Side-chain substitutions in a minibinder directed at an ABC transporter

A tryptophan on a β-strand is the most distinctive residue of this site on the target, an ABC transporter sequence that may represent a single domain. Arginine-bearing loops lie nearby, and the starting design was a 63-residue minibinder. All structures and binding outcomes described here were computed, and none was measured experimentally.

Target: MSSEPVDPVAANAIAPNAPPLLHLTGAGGPLPNGSTLLPLQLALQPGLTWITGGEGRGKSTLLALMAGTARVNGPEVGQLVWQVARPAFGPATTRSLETPTDPKLDALVAADWMAERSRAFTAWQADTAAQLVEAFALAEHMPKPFYMLSAGSRRKMGLVVSAASGAHVTLLDTPFAALDGRSSRVLCELLVAAANTQRAWVVADYVVPAALAQVALSAAVDLGD

Starting binder: MKEVERSREEEIFGLRLKVKVTKFEDGSYEVKIEISWEPGTDVSDEEFEEAFERMEEIAEELA

Co-folded model of the target and the binder:
Amino acid sequence: MSSEPVDPVAANAIAPNAPPLLHLTGAGGPLPNGSTLLPLQLALQPGLTWITGGEGRGKSTLLALMAGTARVNGPEVGQLVWQVARPAFGPATTRSLETPTDPKLDALVAADWMAERSRAFTAWQADTAAQLVEAFALAEHMPKPFYMLSAGSRRKMGLVVSAASGAHVTLLDTPFAALDGRSSRVLCELLVAAANTQRAWVVADYVVPAALAQVALSAAVDLGD
Amino acid sequence: MKEVERSREEEIFGLRLKVKVTKFEDGSYEVKIEISWEPGTDVSDEEFEEAFERMEEIAEELA
């Protein structure tokens, strides 16, 4: 039996003194555009964390660092500490950062890409994926290669994978970009639910939508304009 | 209540990796992964990602 009946879903409540899922210290240094990501400390707790910042202030770089897919070569000693409680989900992918707009994906059929991504996540939530495919009206696009999809539809494919991944840390880079009003409302509903889970969700975007004003964020980080 | 604690340290590409796994009596476990480097360490994005994957492999072995 790989599943642990002890403390699975019933542990939705966040323990006040539980250690963070990710603790980031001294993460700062030069950015490709010539500006500087200032050193910061971030303790990522379950629920929804919001990172705001103007264009070029380091949002994508910070998410890539959290995902382990980019380096920061600053003049200071760098340290990244992950502390992840791993209940009965198994040892596999603890984080998700999807880049569905990557031109390397252009020739892949959307359904094949999603099937490949689902195999990368041992905690994949097939019911969630199916519900979001319907909510985002993606069914007609699933048999098409990505180059035939609009930028908005490609981003929605990425959101389905991120939400269904089951990853302990789910990182969303400007997820509201190119979404119409209906899709933006679906995403807001998803983020409201994320605020009350054992998973940590991180959104890096320009502003917190008004629809999320009543949501208790686990943290808010401002990278400045 | 913790039952077993295991840890491992490795160095790859000039990055110091520390991995600790703590198992509890109820079958749950916690993983702490720490990566650090000295100023001026020259590591490519691919090497950094490989180091991260290595830390996850170590955590799996210790769990």

In the starting model, the binder's third strand paired with the target through backbone hydrogen bonds, from Tyr29, Val31, Ile33, Ile35 and Trp37 to target Arg86, Val84, Trp82, Leu80 and Gly78, respectively. The following binder loop and helix reached the target's loops and Trp82. Each round altered the current lead, initially the starting design, and was compared with it.

In round 1, p.Pro39Ile was computed to be unfavorable. Pro39, in the binder loop after the third strand, had rested against target Pro75, Glu76 and Val77, whereas the variant could not be placed reliably on the target. Proline restricts backbone rotation and may have held the loop in a suitable shape.

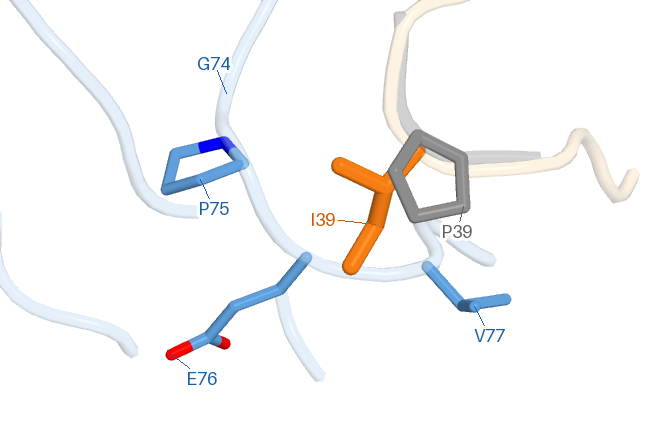
The p.Pro39Ile variant is overlaid on the earlier design's pose, with the old side chain in gray, the new one in orange and target Gly74 to Val77 in blue. Throughout, dashed lines are the polar contacts of just the one model drawn; the text counts only contacts that most of the models share.

Round 2 combined p.Lys32Ser + p.Glu49Tyr and was predicted to be damaging. Binder Lys32, on the third strand, had lain against target Val81, while Glu49, on the helix, had only grazed Gly68 and Thr69. The variant's binding position was uncertain, and the effects of the shorter serine and bulkier tyrosine could not be separated.

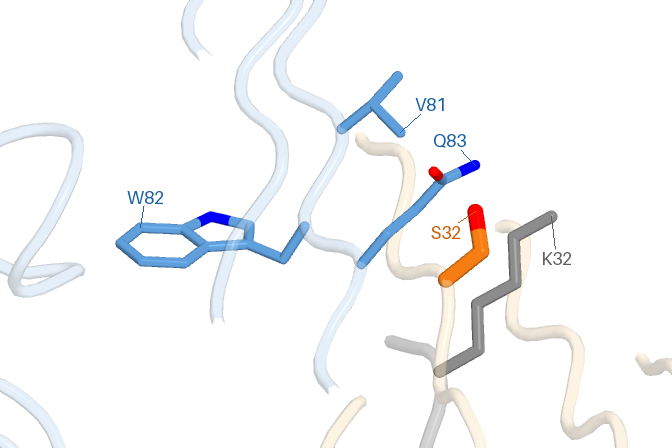
Substitution p.Lys32Ser is shown with target Val81, Trp82 and Gln83.

Tested in round 3, p.Glu49Ala was computed to be favorable and entered the current lead. Like glutamate, alanine made only marginal contact with target Gly68 and Thr69, so the contacts did not explain the gain. Alanine's high helix propensity may have contributed.

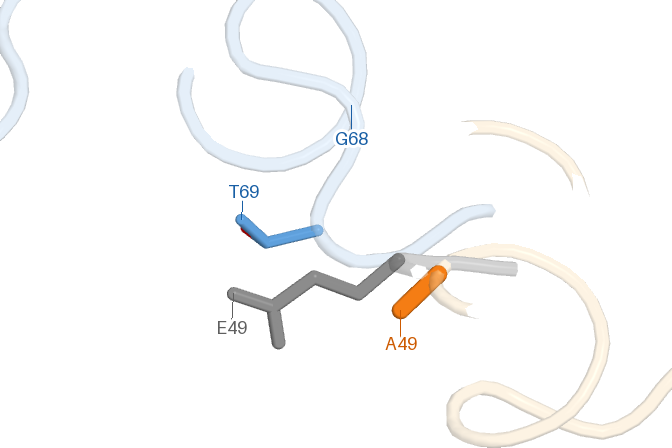
Binder p.Glu49Ala appears beside target Gly68 and Thr69.

The round 4 pair, p.Glu38Tyr + p.Phe48Leu, was predicted to be damaging. Binder loop residue Glu38 had scarcely reached target Val77, but Phe48 on the helix had covered Leu65, Gly68, Ala70 and Arg71. No dependable pose emerged. Loss of the ring was a plausible cause, although the tyrosine could also have been responsible.

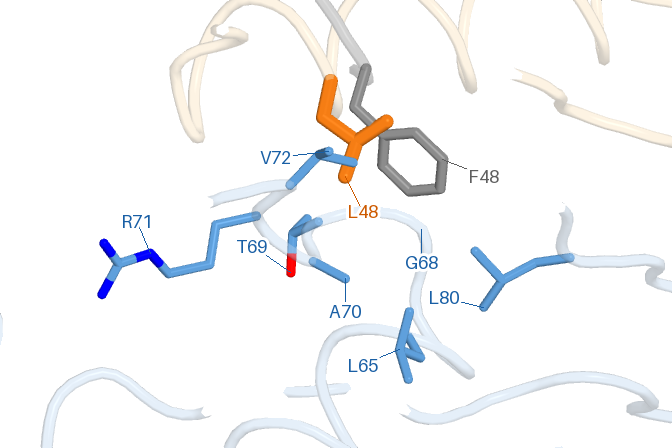
Substitution p.Phe48Leu is drawn with target residues including Leu65, Gly68, Ala70 and Arg71.

For p.Glu56Asp, in round 5, the computed effect was unfavorable. Glu56 on the binder helix had formed a salt bridge with target Arg95 and touched Pro91. Aspartate kept the bridge but lost the proline contact, suggesting that reach mattered as well as charge.

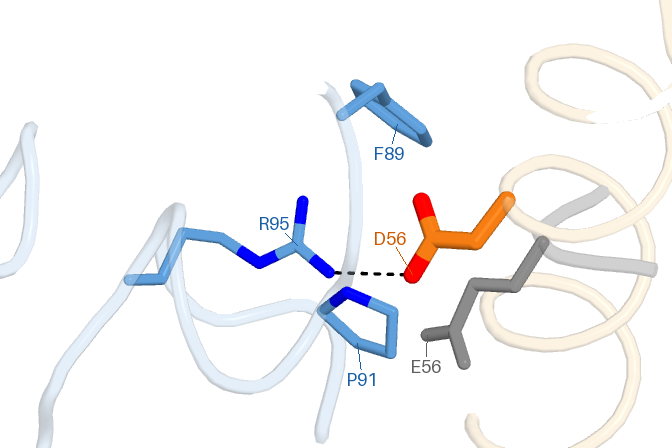
Binder p.Glu56Asp is shown near target Phe89, Pro91 and Arg95.

Round 6 introduced p.Ile33Thr + p.Glu38Leu, which was predicted to be severely damaging. Binder Ile33 had bonded to target Trp82 through its backbone, and Glu38 had only brushed Val77. Threonine can make the same backbone bond, so these contacts offered no clear explanation, and the variant's placement was too uncertain to supply one.

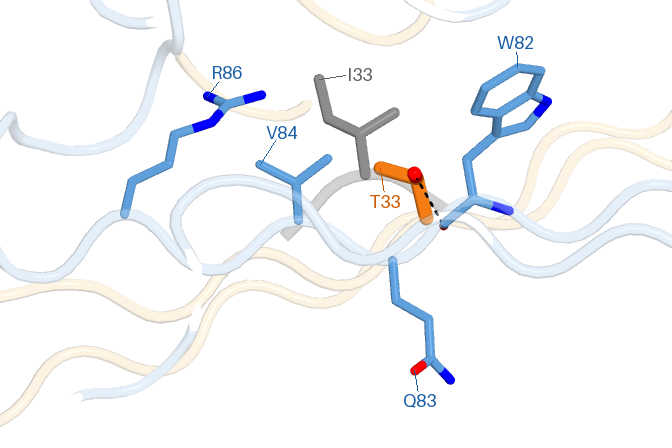
Substitution p.Ile33Thr appears with target Trp82, Gln83, Val84 and Arg86.

In round 7, p.Phe48His was computed to be unfavorable. The binder's phenylalanine had contacted target Leu65, Gly68, Ala70 and Arg71, and with histidine the complex could not be modelled with confidence. A smaller, more polar ring probably suited this largely nonpolar patch less well.

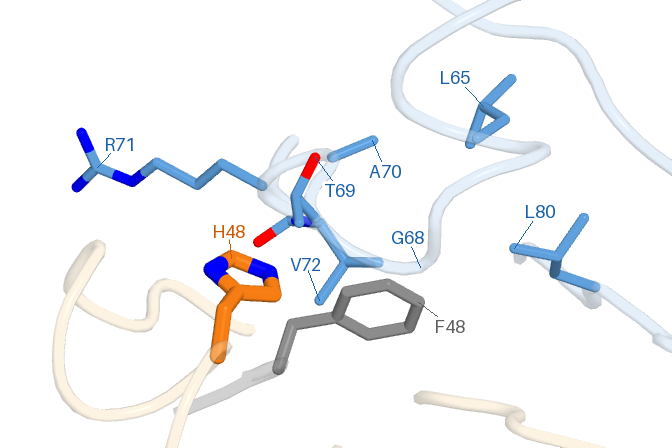
Binder p.Phe48His is drawn against target residues including Leu65, Gly68, Ala70 and Arg71.

The charge reversal p.Lys32Glu, in round 8, was predicted to be damaging. In the current lead, binder Lys32 lay across target Val81 and Gln83, while glutamate reached only Val81. Lysine's longer chain may have spanned the strand surface better, though an effect of charge could not be excluded.

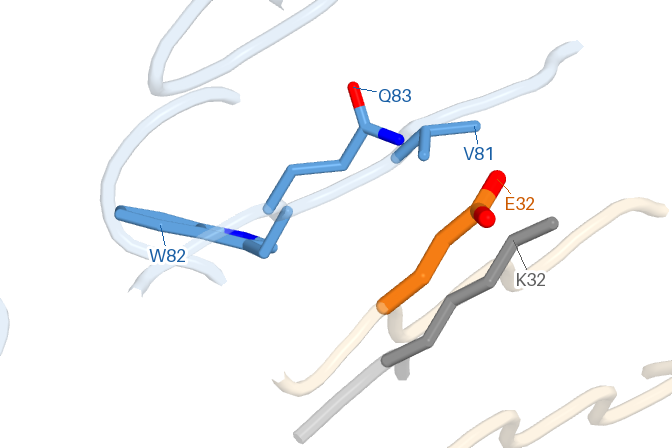
Substitution p.Lys32Glu is shown beside target Val81, Trp82 and Gln83.

Round 9 tested p.Val43Asp, which was predicted to be strongly advantageous and was carried forward. Valine in the binder loop had simply leaned on target Arg71, whereas aspartate formed a salt bridge with it. Pairing that positive charge was the likely source of the gain, which came despite a lost contact between binder Tyr29 and target Phe89.

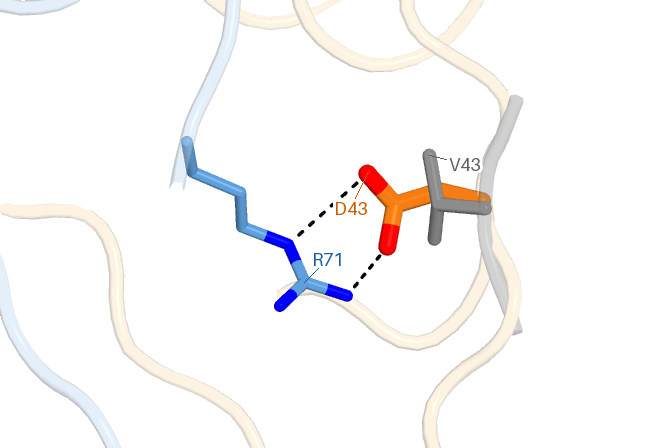
Substitution p.Val43Asp is shown with target Arg71, with the old binder overlaid on the new pose.

With p.Phe48Ile, round 10 was computed to be highly unfavorable. In the current lead, the binder's ring touched target Gly68, Thr69, Ala70, Arg71 and Trp82. Isoleucine retained only Thr69 and Ala70, and binder Phe52 also lost its contact with Gly68. Hydrophobicity alone thus appeared insufficient without a broad, flat ring.

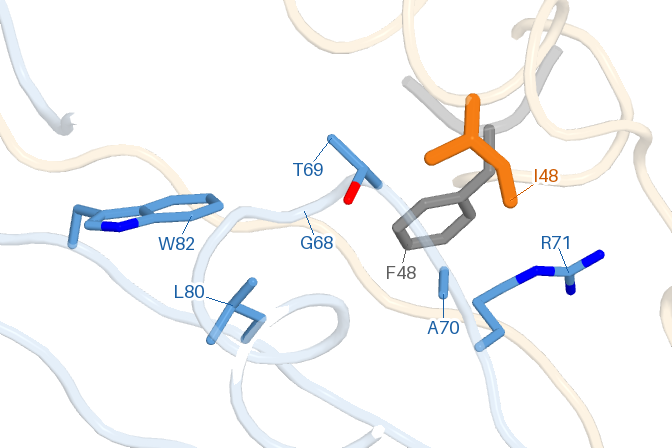
Binder p.Phe48Ile appears with target Gly68 to Arg71, Leu80 and Trp82.

In round 11, p.Glu30Leu + p.Ile33Ser, both on the binder's third strand, was computed to be favorable, and the pair joined the current lead. Leu30 gave up glutamate's hydrogen bond to target Gln83 but lay against both Gln83 and Ala85. Ser33 kept the backbone bond to Trp82 while losing isoleucine's packing against it, and binder Tyr29 gained contact with target Ala88. Added nonpolar contact may have helped, but neither substitution was tested alone.

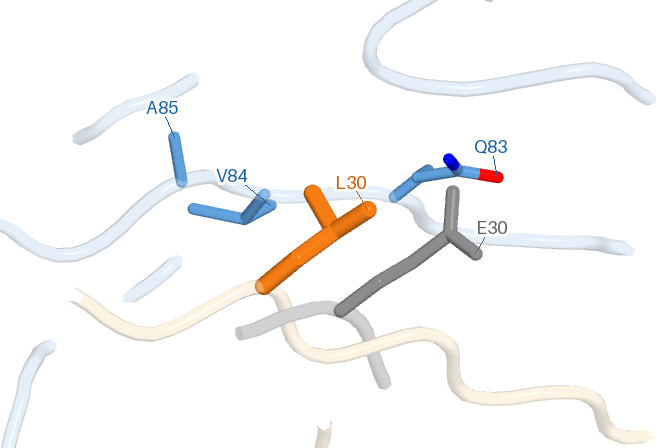
Substitution p.Glu30Leu is drawn with target Gln83, Val84 and Ala85.

Round 12, p.Phe52Leu, was predicted to be damaging. Phe52 on the binder helix had contacted target Gly68, Trp82 and Arg95, and leucine no longer reached Arg95. Binder Lys32 and Ile35 gained contacts, but Trp37, Thr41 and Asp45 lost some, including the Thr41 backbone bond to target Arg71. An aromatic face can associate with arginine and may have helped seat the helix.

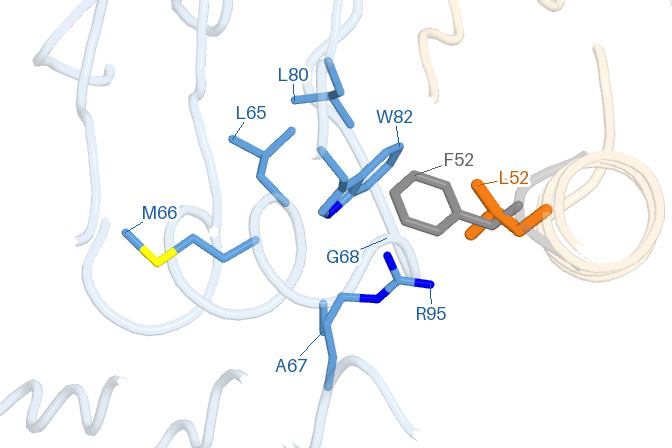
Binder p.Phe52Leu is shown among target residues including Gly68, Trp82 and Arg95.

The combination p.Ser36His + p.Pro39Trp, in round 13, was computed to be very unfavorable. On the binder strand, His36 kept serine's contact with target Gln79 and added a hydrogen bond, but binder Glu34 lost its own bond and contact there. Trp39 touched Pro75 without reaching Glu76 or Val77 as proline had. A poorer loop fit would agree with round 1, although the histidine's share remained unknown.

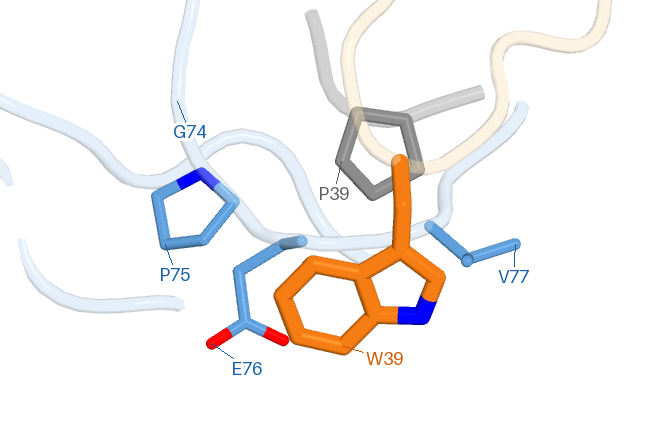
Substitution p.Pro39Trp appears with target Gly74, Pro75, Glu76 and Val77.

For round 14, p.Leu15Lys was predicted to be severely damaging. Leu15, on the binder's second strand, had been at the fringe of target Arg71. Lysine came into fuller contact and brought a positive charge close to the arginine, making repulsion a likely cause. Among other shifts, binder Trp37 lost contact with target Ala27 and Leu80.

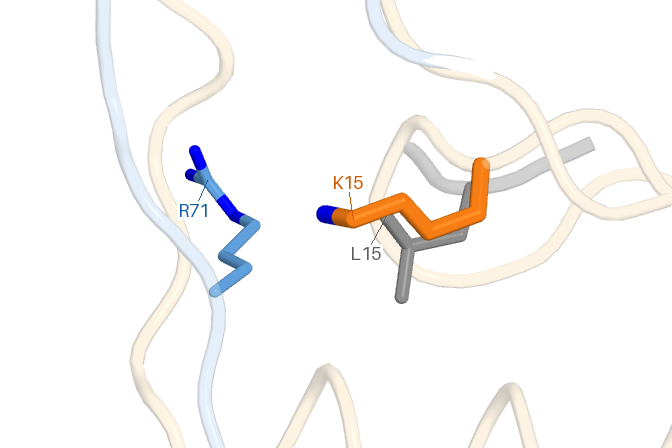
Binder p.Leu15Lys is drawn next to target Arg71.

Round 15 paired p.Leu30Phe + p.Phe48Leu and was computed to be highly unfavorable. Binder Phe30 preserved leucine's contacts with target Gln83 and Ala85, whereas Leu48 kept Arg71 but lost Leu65, Gly68 and Ala70. Together with rounds 7 and 10, this pointed toward position 48, though Phe30 may have contributed.

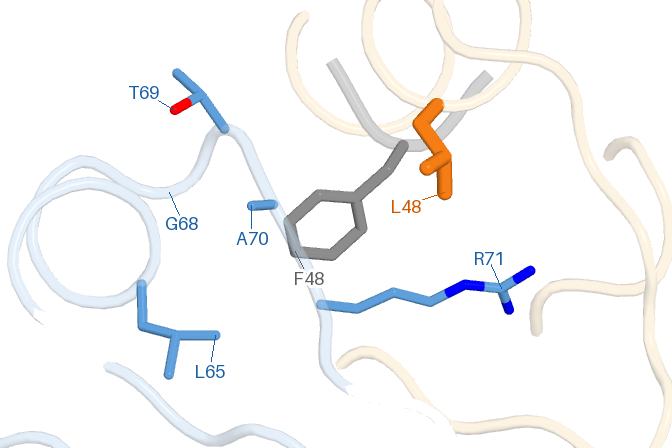
Substitution p.Phe48Leu is shown with target Leu65 and Gly68 to Arg71.

In round 16, p.Glu56Leu was predicted to be damaging. The salt bridge from binder Glu56 to target Arg95 disappeared, and leucine only skimmed Thr94 and Arg95. Binder Glu53 formed a replacement bridge, which apparently did not compensate, and binder Val31 and Trp37 lost contact with target Arg86 and Leu80, respectively.

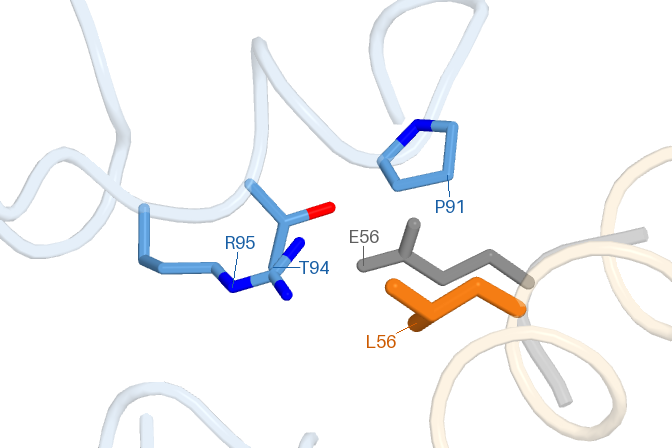
Binder p.Glu56Leu appears near target Pro91, Thr94 and Arg95.

The best design overall was the round 11 variant, carrying p.Glu30Leu + p.Ile33Ser + p.Val43Asp + p.Glu49Ala. It was computed to be far more favorable than the start, and its interface was modelled with confidence.

Final binder: MKEVERSREEEIFGLRLKVKVTKFEDGSYLVKSEISWEPGTDDSDEEFAEAFERMEEIAEELA

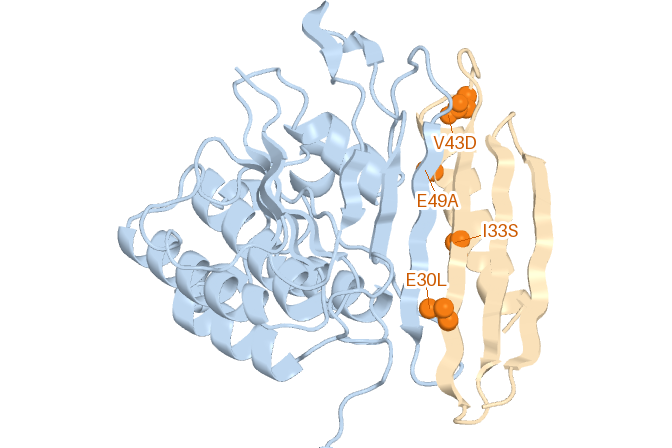
The whole final complex shows the target in pale blue, the binder in pale orange and side chains differing from the start as orange spheres.

For this target, the predictions favored a binder strand, residues 29 to 37, paired by its backbone with target Gly78 to Arg86, followed by a loop and helix that complemented the target's arginines. They favored aspartate at binder position 43 for Arg71 and glutamate at 56 for Arg95, along with phenylalanine at 48 and 52 over the surface around Gly68 and Trp82. Proline at 39, lysine at 32 and alanine at 49 were also preferred, while Leu30 and Ser33 were supported only as a pair. The predictions argued against a positive charge beside target Arg71, smaller replacements for either phenylalanine, bulkier residues at 39, and a shorter or uncharged side chain at 56.